Reading side-chain replacements in a nanobody against a DUF4143 protein

The target, a bacterial DUF4143 domain-containing protein: MCHFLSDVEGYKTDLHFLRDVEGREVDFLVTENRRPWFAVEVKAGSKEVSKNLTYFGQRLEIPFRYQVVSEKDVDIRKDTVRIISLDRFLVSLV

The starting nanobody: DVQLQASGGGSVQAGGSLRLSCVASQNILTILAMGWYRQVPGSQRERVALILGPRTFYAGSVEGRFTISRDNAKNSIYLQMNNLKPEDSAVYYCRAIRYNAYWGQGTQVTVSS

Predicted starting complex, target first:
Amino acid sequence: MCHFLSDVEGYKTDLHFLRDVEGREVDFLVTENRRPWFAVEVKAGSKEVSKNLTYFGQRLEIPFRYQVVSEKDVDIRKDTVRIISLDRFLVSLV
Amino acid sequence: DVQLQASGGGSVQAGGSLRLSCVASQNILTILAMGWYRQVPGSQRERVALILGPRTFYAGSVEGRFTISRDNAKNSIYLQMNNLKPEDSAVYYCRAIRYNAYWGQGTQVTVSS
């Protein structure tokens, strides 16, 4: 997470639901000045990387891709996705 | 910066209900996460309920009894607390995460037997 941007007034961030015409979904994408910033998919577990998060991450060139899980003490990278526990994810936003 | 004003605490008998409110100074559609935490003296704050994007999360001890909701027109989130138990007694804090983490002032909830 790019913490240095948290202090810059005037950046416009927006939250978007991601779904394509074939029904692939990711819970949300955050854009900054209309540029993709990070996407989040909430999953129960960390065993498999979200295929939809990988798909949209590549297609929309999303630089940060988070699979947020309910398991505690998870923070690992599989492929281009960071699989991370909810409470750790919330800390990383600040 | 986000300023948060929490209200709605009070005293209630076990089995009763309360509704907490938290008003944000910023448009809550731009806030990534908002939620409620509670603290009993001598313990750390625990997450009670959270909205993260389109998703909601609850502590196991309150699931099925508490409901978090948002009202975008009023820039507010709410915590509807039903079937209250004495162990729900605590100071409740609302929290918002945008670029930084922000806390509201606490509101006391007291549930008597």

The site combines target strands bearing Asp27, Phe28, Val30, Phe38 and Val42 with a helical stretch bearing Leu86, Asp87, Phe89 and Leu90, followed by Leu93. Numbering is sequential along each chain, without an antibody scheme. All structures and binding effects here are computed, not measured in a laboratory. Each round modifies the best nanobody so far, the parent, and only improvements are kept.

Q: In CDR3, Tyr99 hydrogen-bonds to the backbone of target Tyr11, and Asn100 grazes target Val94. Is the variant with Tyr99 to Arg and Asn100 to Arg a stronger binder?

A: Yes, it is predicted to be stronger, and becomes the parent. Arg99 forms a salt bridge with target Glu32, while Arg100 only grazes Val94. The charge pair is the likely gain, though neither replacement is tested alone.

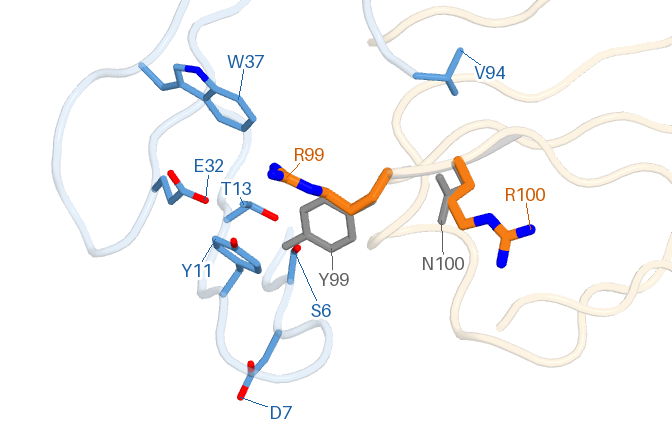
Tyr99 to Arg and Asn100 to Arg near target Tyr11, Glu32 and Val94, with old side chains gray, new ones orange and target residues blue. Here and below, any dashes link polar atoms that lie close in one sampled model; a bond that most other predictions lack is treated as absent in the text.

Q: Gly53 in CDR2 brushes target Leu15 and Phe28; Ala101 in CDR3 brushes target Val94. Briefly, what is the expected effect of Gly53 to Tyr with Ala101 to Gln?

A: They are expected to diminish binding greatly. No reliable pose emerges; perhaps position 53 lacks room for a ring.

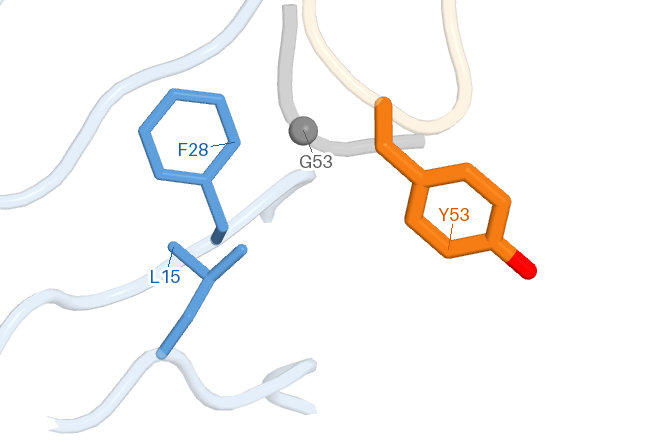
Gly53 to Tyr beside target Leu15 and Phe28.

Q: In CDR3, Ile97 packs against target Leu90 and Leu93, and Arg99 pairs with target Glu32. Predict the consequence of Ile97 to Leu with Arg99 to Phe for target engagement.

A: Much weaker engagement is predicted. Leu97 keeps only Leu93, and Phe99 rests on target Thr13 and Trp37. That packing apparently cannot repay the lost salt bridge and Leu90 contact.

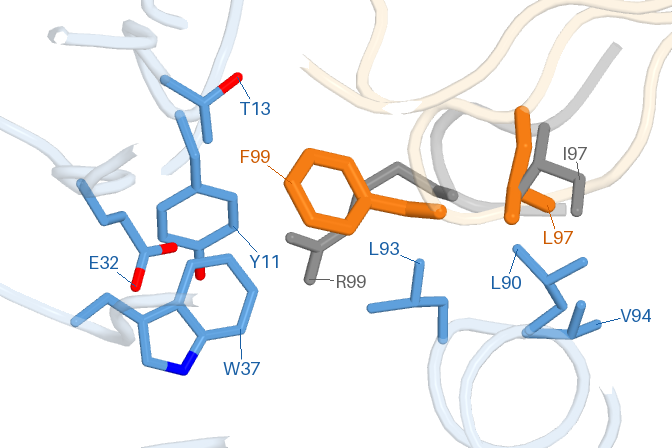
Ile97 to Leu and Arg99 to Phe near target Thr13, Glu32, Trp37, Leu90 and Leu93.

Q: Thr30 in CDR1 lies against target Ser6, and Gly53 skims target Leu15 and Phe28. Do Thr30 to Ala and Gly53 to Asp make a stronger binder?

A: No, a far weaker one is predicted, with no dependable pose. Crowding at position 53 may again contribute.

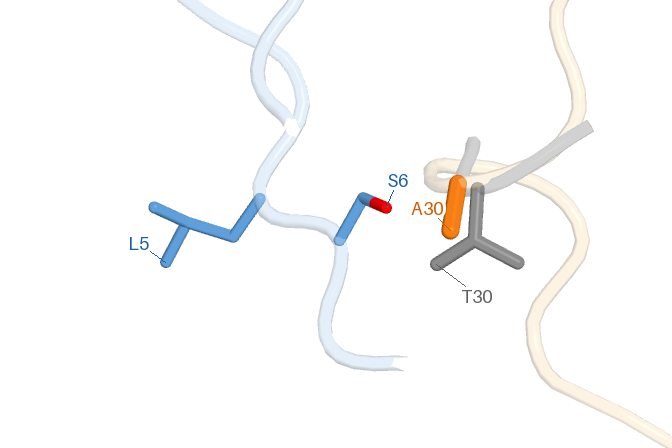
Thr30 to Ala, overlaid on the parent's pose, by target Leu5 and Ser6.

Q: Leu32 in CDR1 now contacts target Phe28 and Leu93; Arg95 in CDR3 has no stable partner. What should Leu32 to Phe with Arg95 to Lys do to binding?

A: They are expected to enhance it, and both carry forward. Phe32 spans target Phe28, Val30, Phe38, Phe89 and Leu93, although binder Pro54 leaves Phe28 and Ile97 leaves Leu93. Lys95 also has no partner, so the ring's fuller coverage of this hydrophobic patch is the likelier cause.

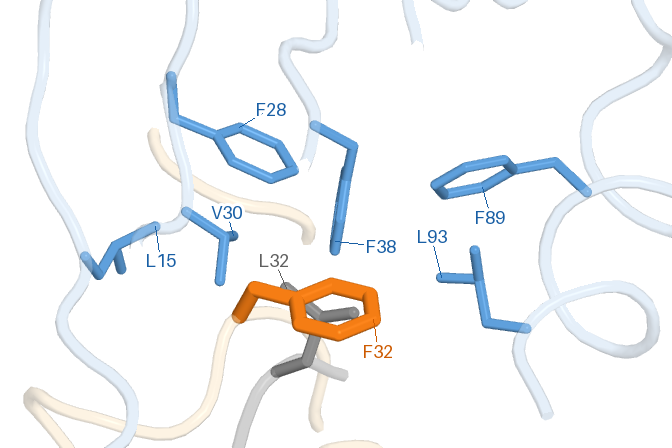
Leu32 to Phe among target Phe28, Val30, Phe38, Phe89 and Leu93.

Q: Ala33 in CDR1 grazes target Leu90, and Arg99 bridges to target Glu32. Predict how Ala33 to Gly with Arg99 to Lys affects engagement.

A: Engagement is probably much weaker. Gly33 loses its contact, Ile97 leaves Leu90, and Lys99 merely brushes target Thr13, Trp37 and Leu93. Shorter lysine may miss Glu32 despite its charge, and glycine may loosen the loop.

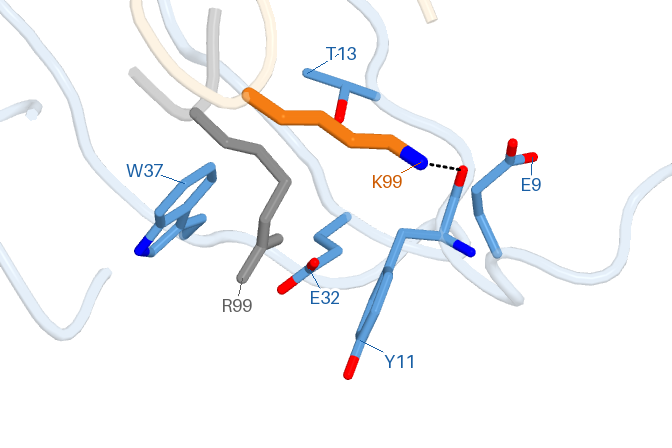
Arg99 to Lys near target Thr13, Glu32 and Trp37.

Q: Gly53 skims target Phe28, and Arg100 has no lasting contact. Is the variant with Gly53 to Ser and Arg100 to Leu stronger?

A: No, it is predicted to be far weaker and cannot be placed confidently. Even serine may be too large here, or the loop may need a backbone shape that favors glycine.

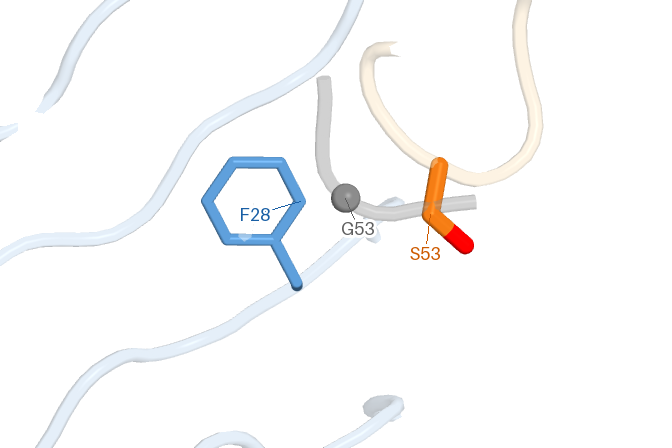
Gly53 to Ser beside target Phe28.

Q: Arg55 in CDR2 packs against target Asp27 and Val42, forming a salt bridge with Asp27; Ile97 contacts target Leu90. In short, what is expected of Arg55 to Tyr with Ile97 to Phe?

A: Diminished binding is expected. Both rings keep the packing, but Tyr55 offers Asp27 a neutral hydrogen bond, plausibly a poorer match for its charge. Binder Pro54 also leaves Asp27, and Phe57 leaves Val42.

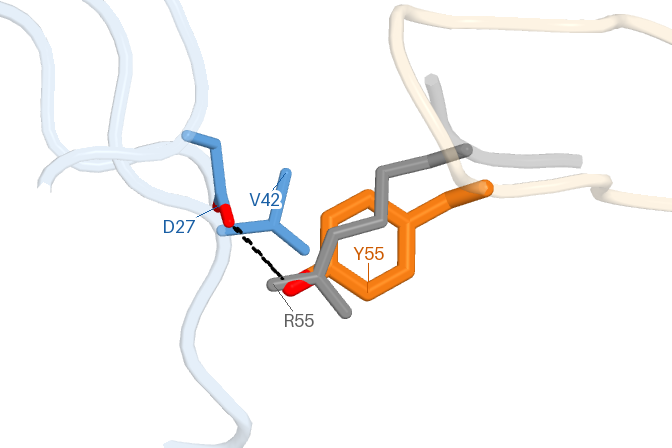
Arg55 to Tyr with target Asp27 and Val42.

Q: Ile97 rests on target Leu90, and Arg100 is unpartnered. Predict the consequence of Ile97 to Ser with Arg100 to Val.

A: Probably no real change in engagement, so the parent stays. Ser97 loses Leu90 and Val100 just brushes target Val94, suggesting that neither original side chain is essential.

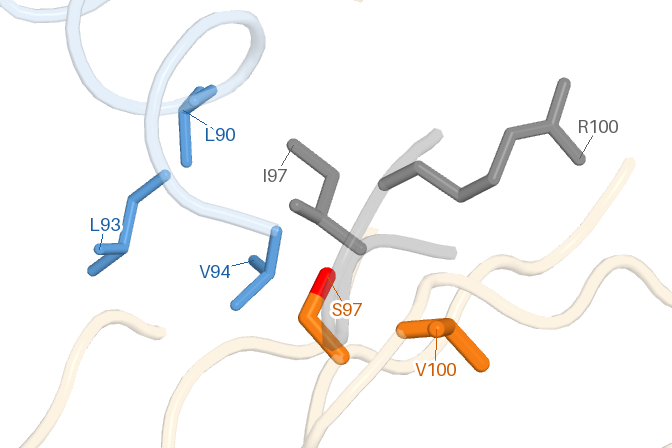
Ile97 to Ser and Arg100 to Val near target Leu90, Leu93 and Val94.

Q: Leu29 in CDR1 grazes target Leu15, and Arg98 in CDR3 grazes target Thr13. Do Leu29 to Phe and Arg98 to Gly give a stronger binder?

A: No, a weaker one is predicted. Phe29 packs against target Tyr11 and makes a backbone hydrogen bond to Thr13, which binder Thr30 also reaches. However, Gly98 has no steady contact and framework Arg47 leaves target Leu86, so gains at one edge may cost packing elsewhere.

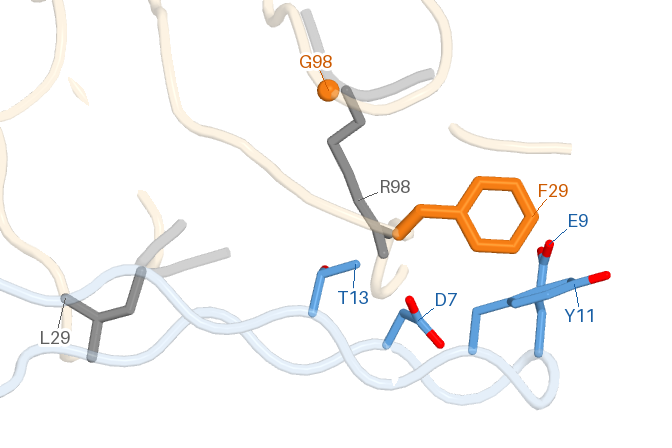
Leu29 to Phe and Arg98 to Gly near target Tyr11 and Thr13, with the parent overlaid on the new pose.

Q: Gly53 lies near target Phe28, and Arg55 holds target Asp27 and Val42. What effect is expected from Gly53 to Tyr with Arg55 to Val?

A: Binding is expected to fall sharply, and no trustworthy pose appears. Either bulk at 53 or lost charge at 55 could be responsible.

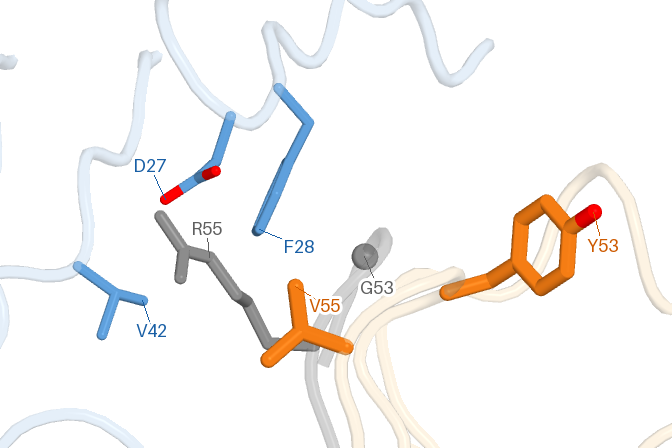
Gly53 to Tyr and Arg55 to Val, overlaid on the parent's pose, near target Asp27, Phe28 and Val42.

Q: Phe32 covers the target's hydrophobic patch, and Arg55 pairs with target Asp27. Predict engagement after Phe32 to Gly with Arg55 to Asp.

A: It is probably far weaker, with no settled pose. Glycine would leave the patch uncovered, and aspartate would likely repel Asp27.

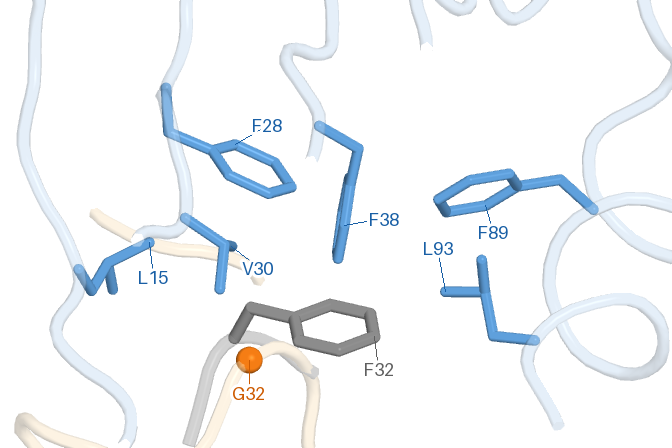
Phe32 to Gly, overlaid on the parent's pose, among target Phe28, Val30, Phe38, Phe89 and Leu93.

Q: Leu50 in CDR2 packs against target Leu86 and Leu90, and Arg55 bridges to target Asp27. Is the variant with Leu50 to Tyr and Arg55 to Gln stronger?

A: No, it is predicted to be much weaker. Tyr50 loses Leu86, and Gln55 keeps its packing but trades the salt bridge for a hydrogen bond. These losses seem to outweigh Ile97 regaining target Leu93.

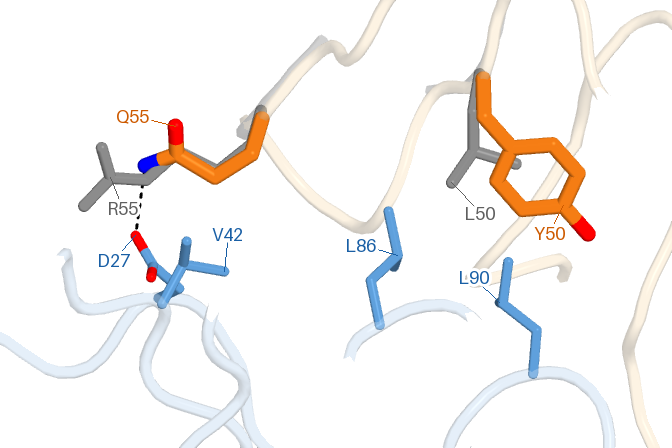
Leu50 to Tyr and Arg55 to Gln with target Asp27, Val42, Leu86 and Leu90.

Q: Lys95 has no steady partner, and Arg98 brushes target Thr13. Briefly, what should Lys95 to Arg with Arg98 to Lys do?

A: They are expected to have essentially no effect, and are not kept. Arg95 grazes target Leu90 and Lys98 grazes Thr13. Since restoring Arg95 costs nothing evident, Phe32 probably explains the earlier gain.

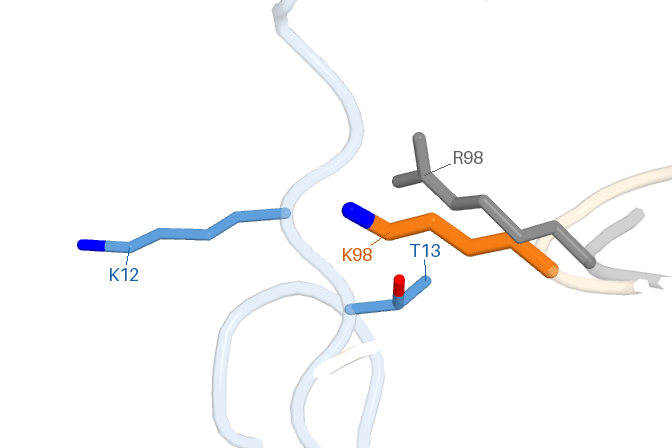
Arg98 to Lys beside target Lys12 and Thr13.

Q: Phe32 spans the patch from target Phe28 to Phe89, and Leu50 contacts target Leu86 and Leu90. Predict the consequence of Phe32 to Trp with Leu50 to Ile.

A: Engagement is probably weaker. Trp32 gains target Trp37 but loses Phe28 and Phe89, and Ile50 loses Leu86. Although binder Ile97 adds Leu93 and Arg99 adds Trp37, shape seems to matter beyond hydrophobicity.

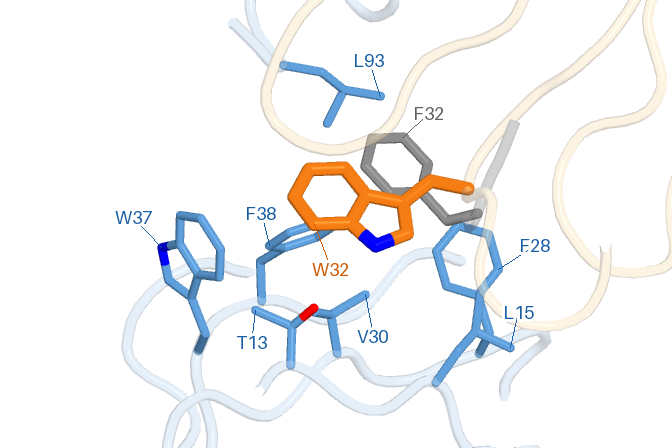
Phe32 to Trp among target Phe28, Val30, Trp37, Phe38 and Leu93.

Q: Arg55 holds target Asp27 and Val42, and Ile97 contacts target Leu90. Do Arg55 to Leu and Ile97 to Val make a stronger binder?

A: No, a far weaker one is predicted, lacking a reliable pose. Position 97 tolerates serine in an earlier round, so leaving Asp27 without a polar partner is the likelier cause.

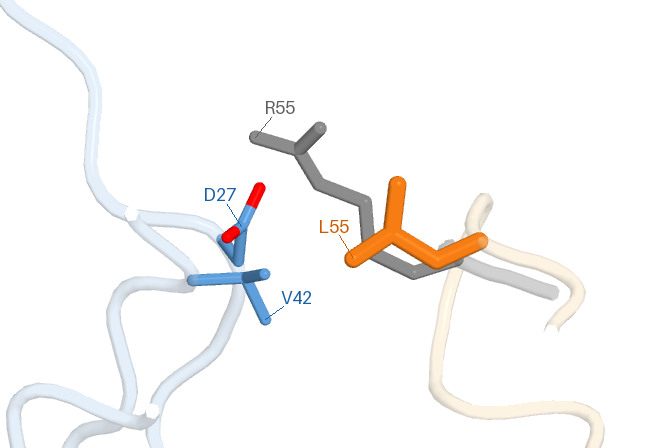
Arg55 to Leu, overlaid on the parent's pose, by target Asp27 and Val42.

Q: Leu29 brushes target Leu15, and Phe32 fills the hydrophobic patch. What is the expected effect of Leu29 to Ile with Phe32 to Thr?

A: They are expected to diminish binding. Ile29 still brushes Leu15, but Thr32 misses target Val30 and Phe89. Binder Pro54 regains target Phe28 and Ile97 regains Leu93, apparently too little to replace the ring.

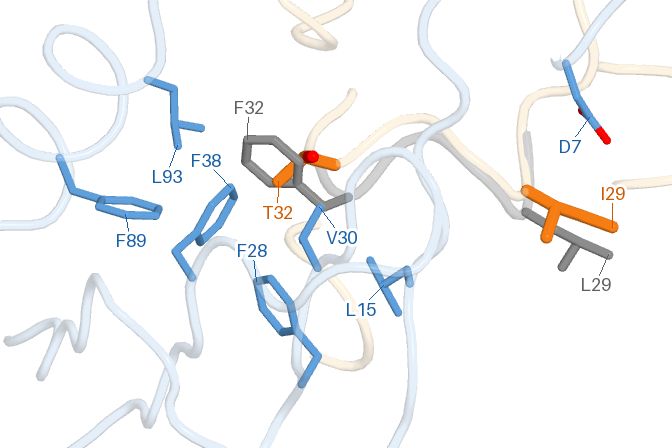
Leu29 to Ile and Phe32 to Thr near target Leu15, Phe28, Val30, Phe38, Phe89 and Leu93.

The best design carries Leu32 to Phe, Arg95 to Lys, Tyr99 to Arg and Asn100 to Arg. It is predicted to bind far better than the start, with moderate confidence in its interface.

Its sequence is: DVQLQASGGGSVQAGGSLRLSCVASQNILTIFAMGWYRQVPGSQRERVALILGPRTFYAGSVEGRFTISRDNAKNSIYLQMNNLKPEDSAVYYCKAIRRRAYWGQGTQVTVSS

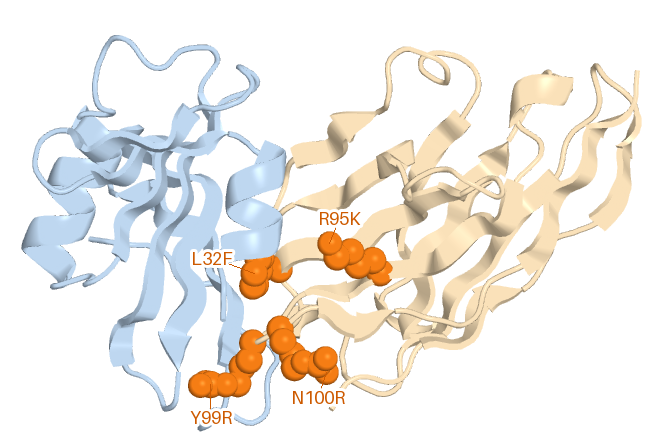
The final complex, with the target pale blue, the binder pale orange and side chains differing from the start as orange spheres.

The predictions favor hydrophobic packing supported by salt bridges. Binder position 32 suits phenylalanine, covering target Phe28, Val30, Phe38, Phe89 and Leu93, and position 50 suits leucine, spanning target Leu86 and Leu90. Arginines at 55 and 99 complement target Asp27 and Glu32. Never varied, binder Arg47 pairs with target Asp87, while Leu52, Pro54 and Phe57 add packing. Positions 95, 97 and 100 seem more forgiving.

Because replacements come in pairs, individual blame remains inferred. Still, the predictions argue against any side chain at Gly53, neutral or acidic residues at 55, lysine or phenylalanine at 99, and a much smaller or larger residue at 32.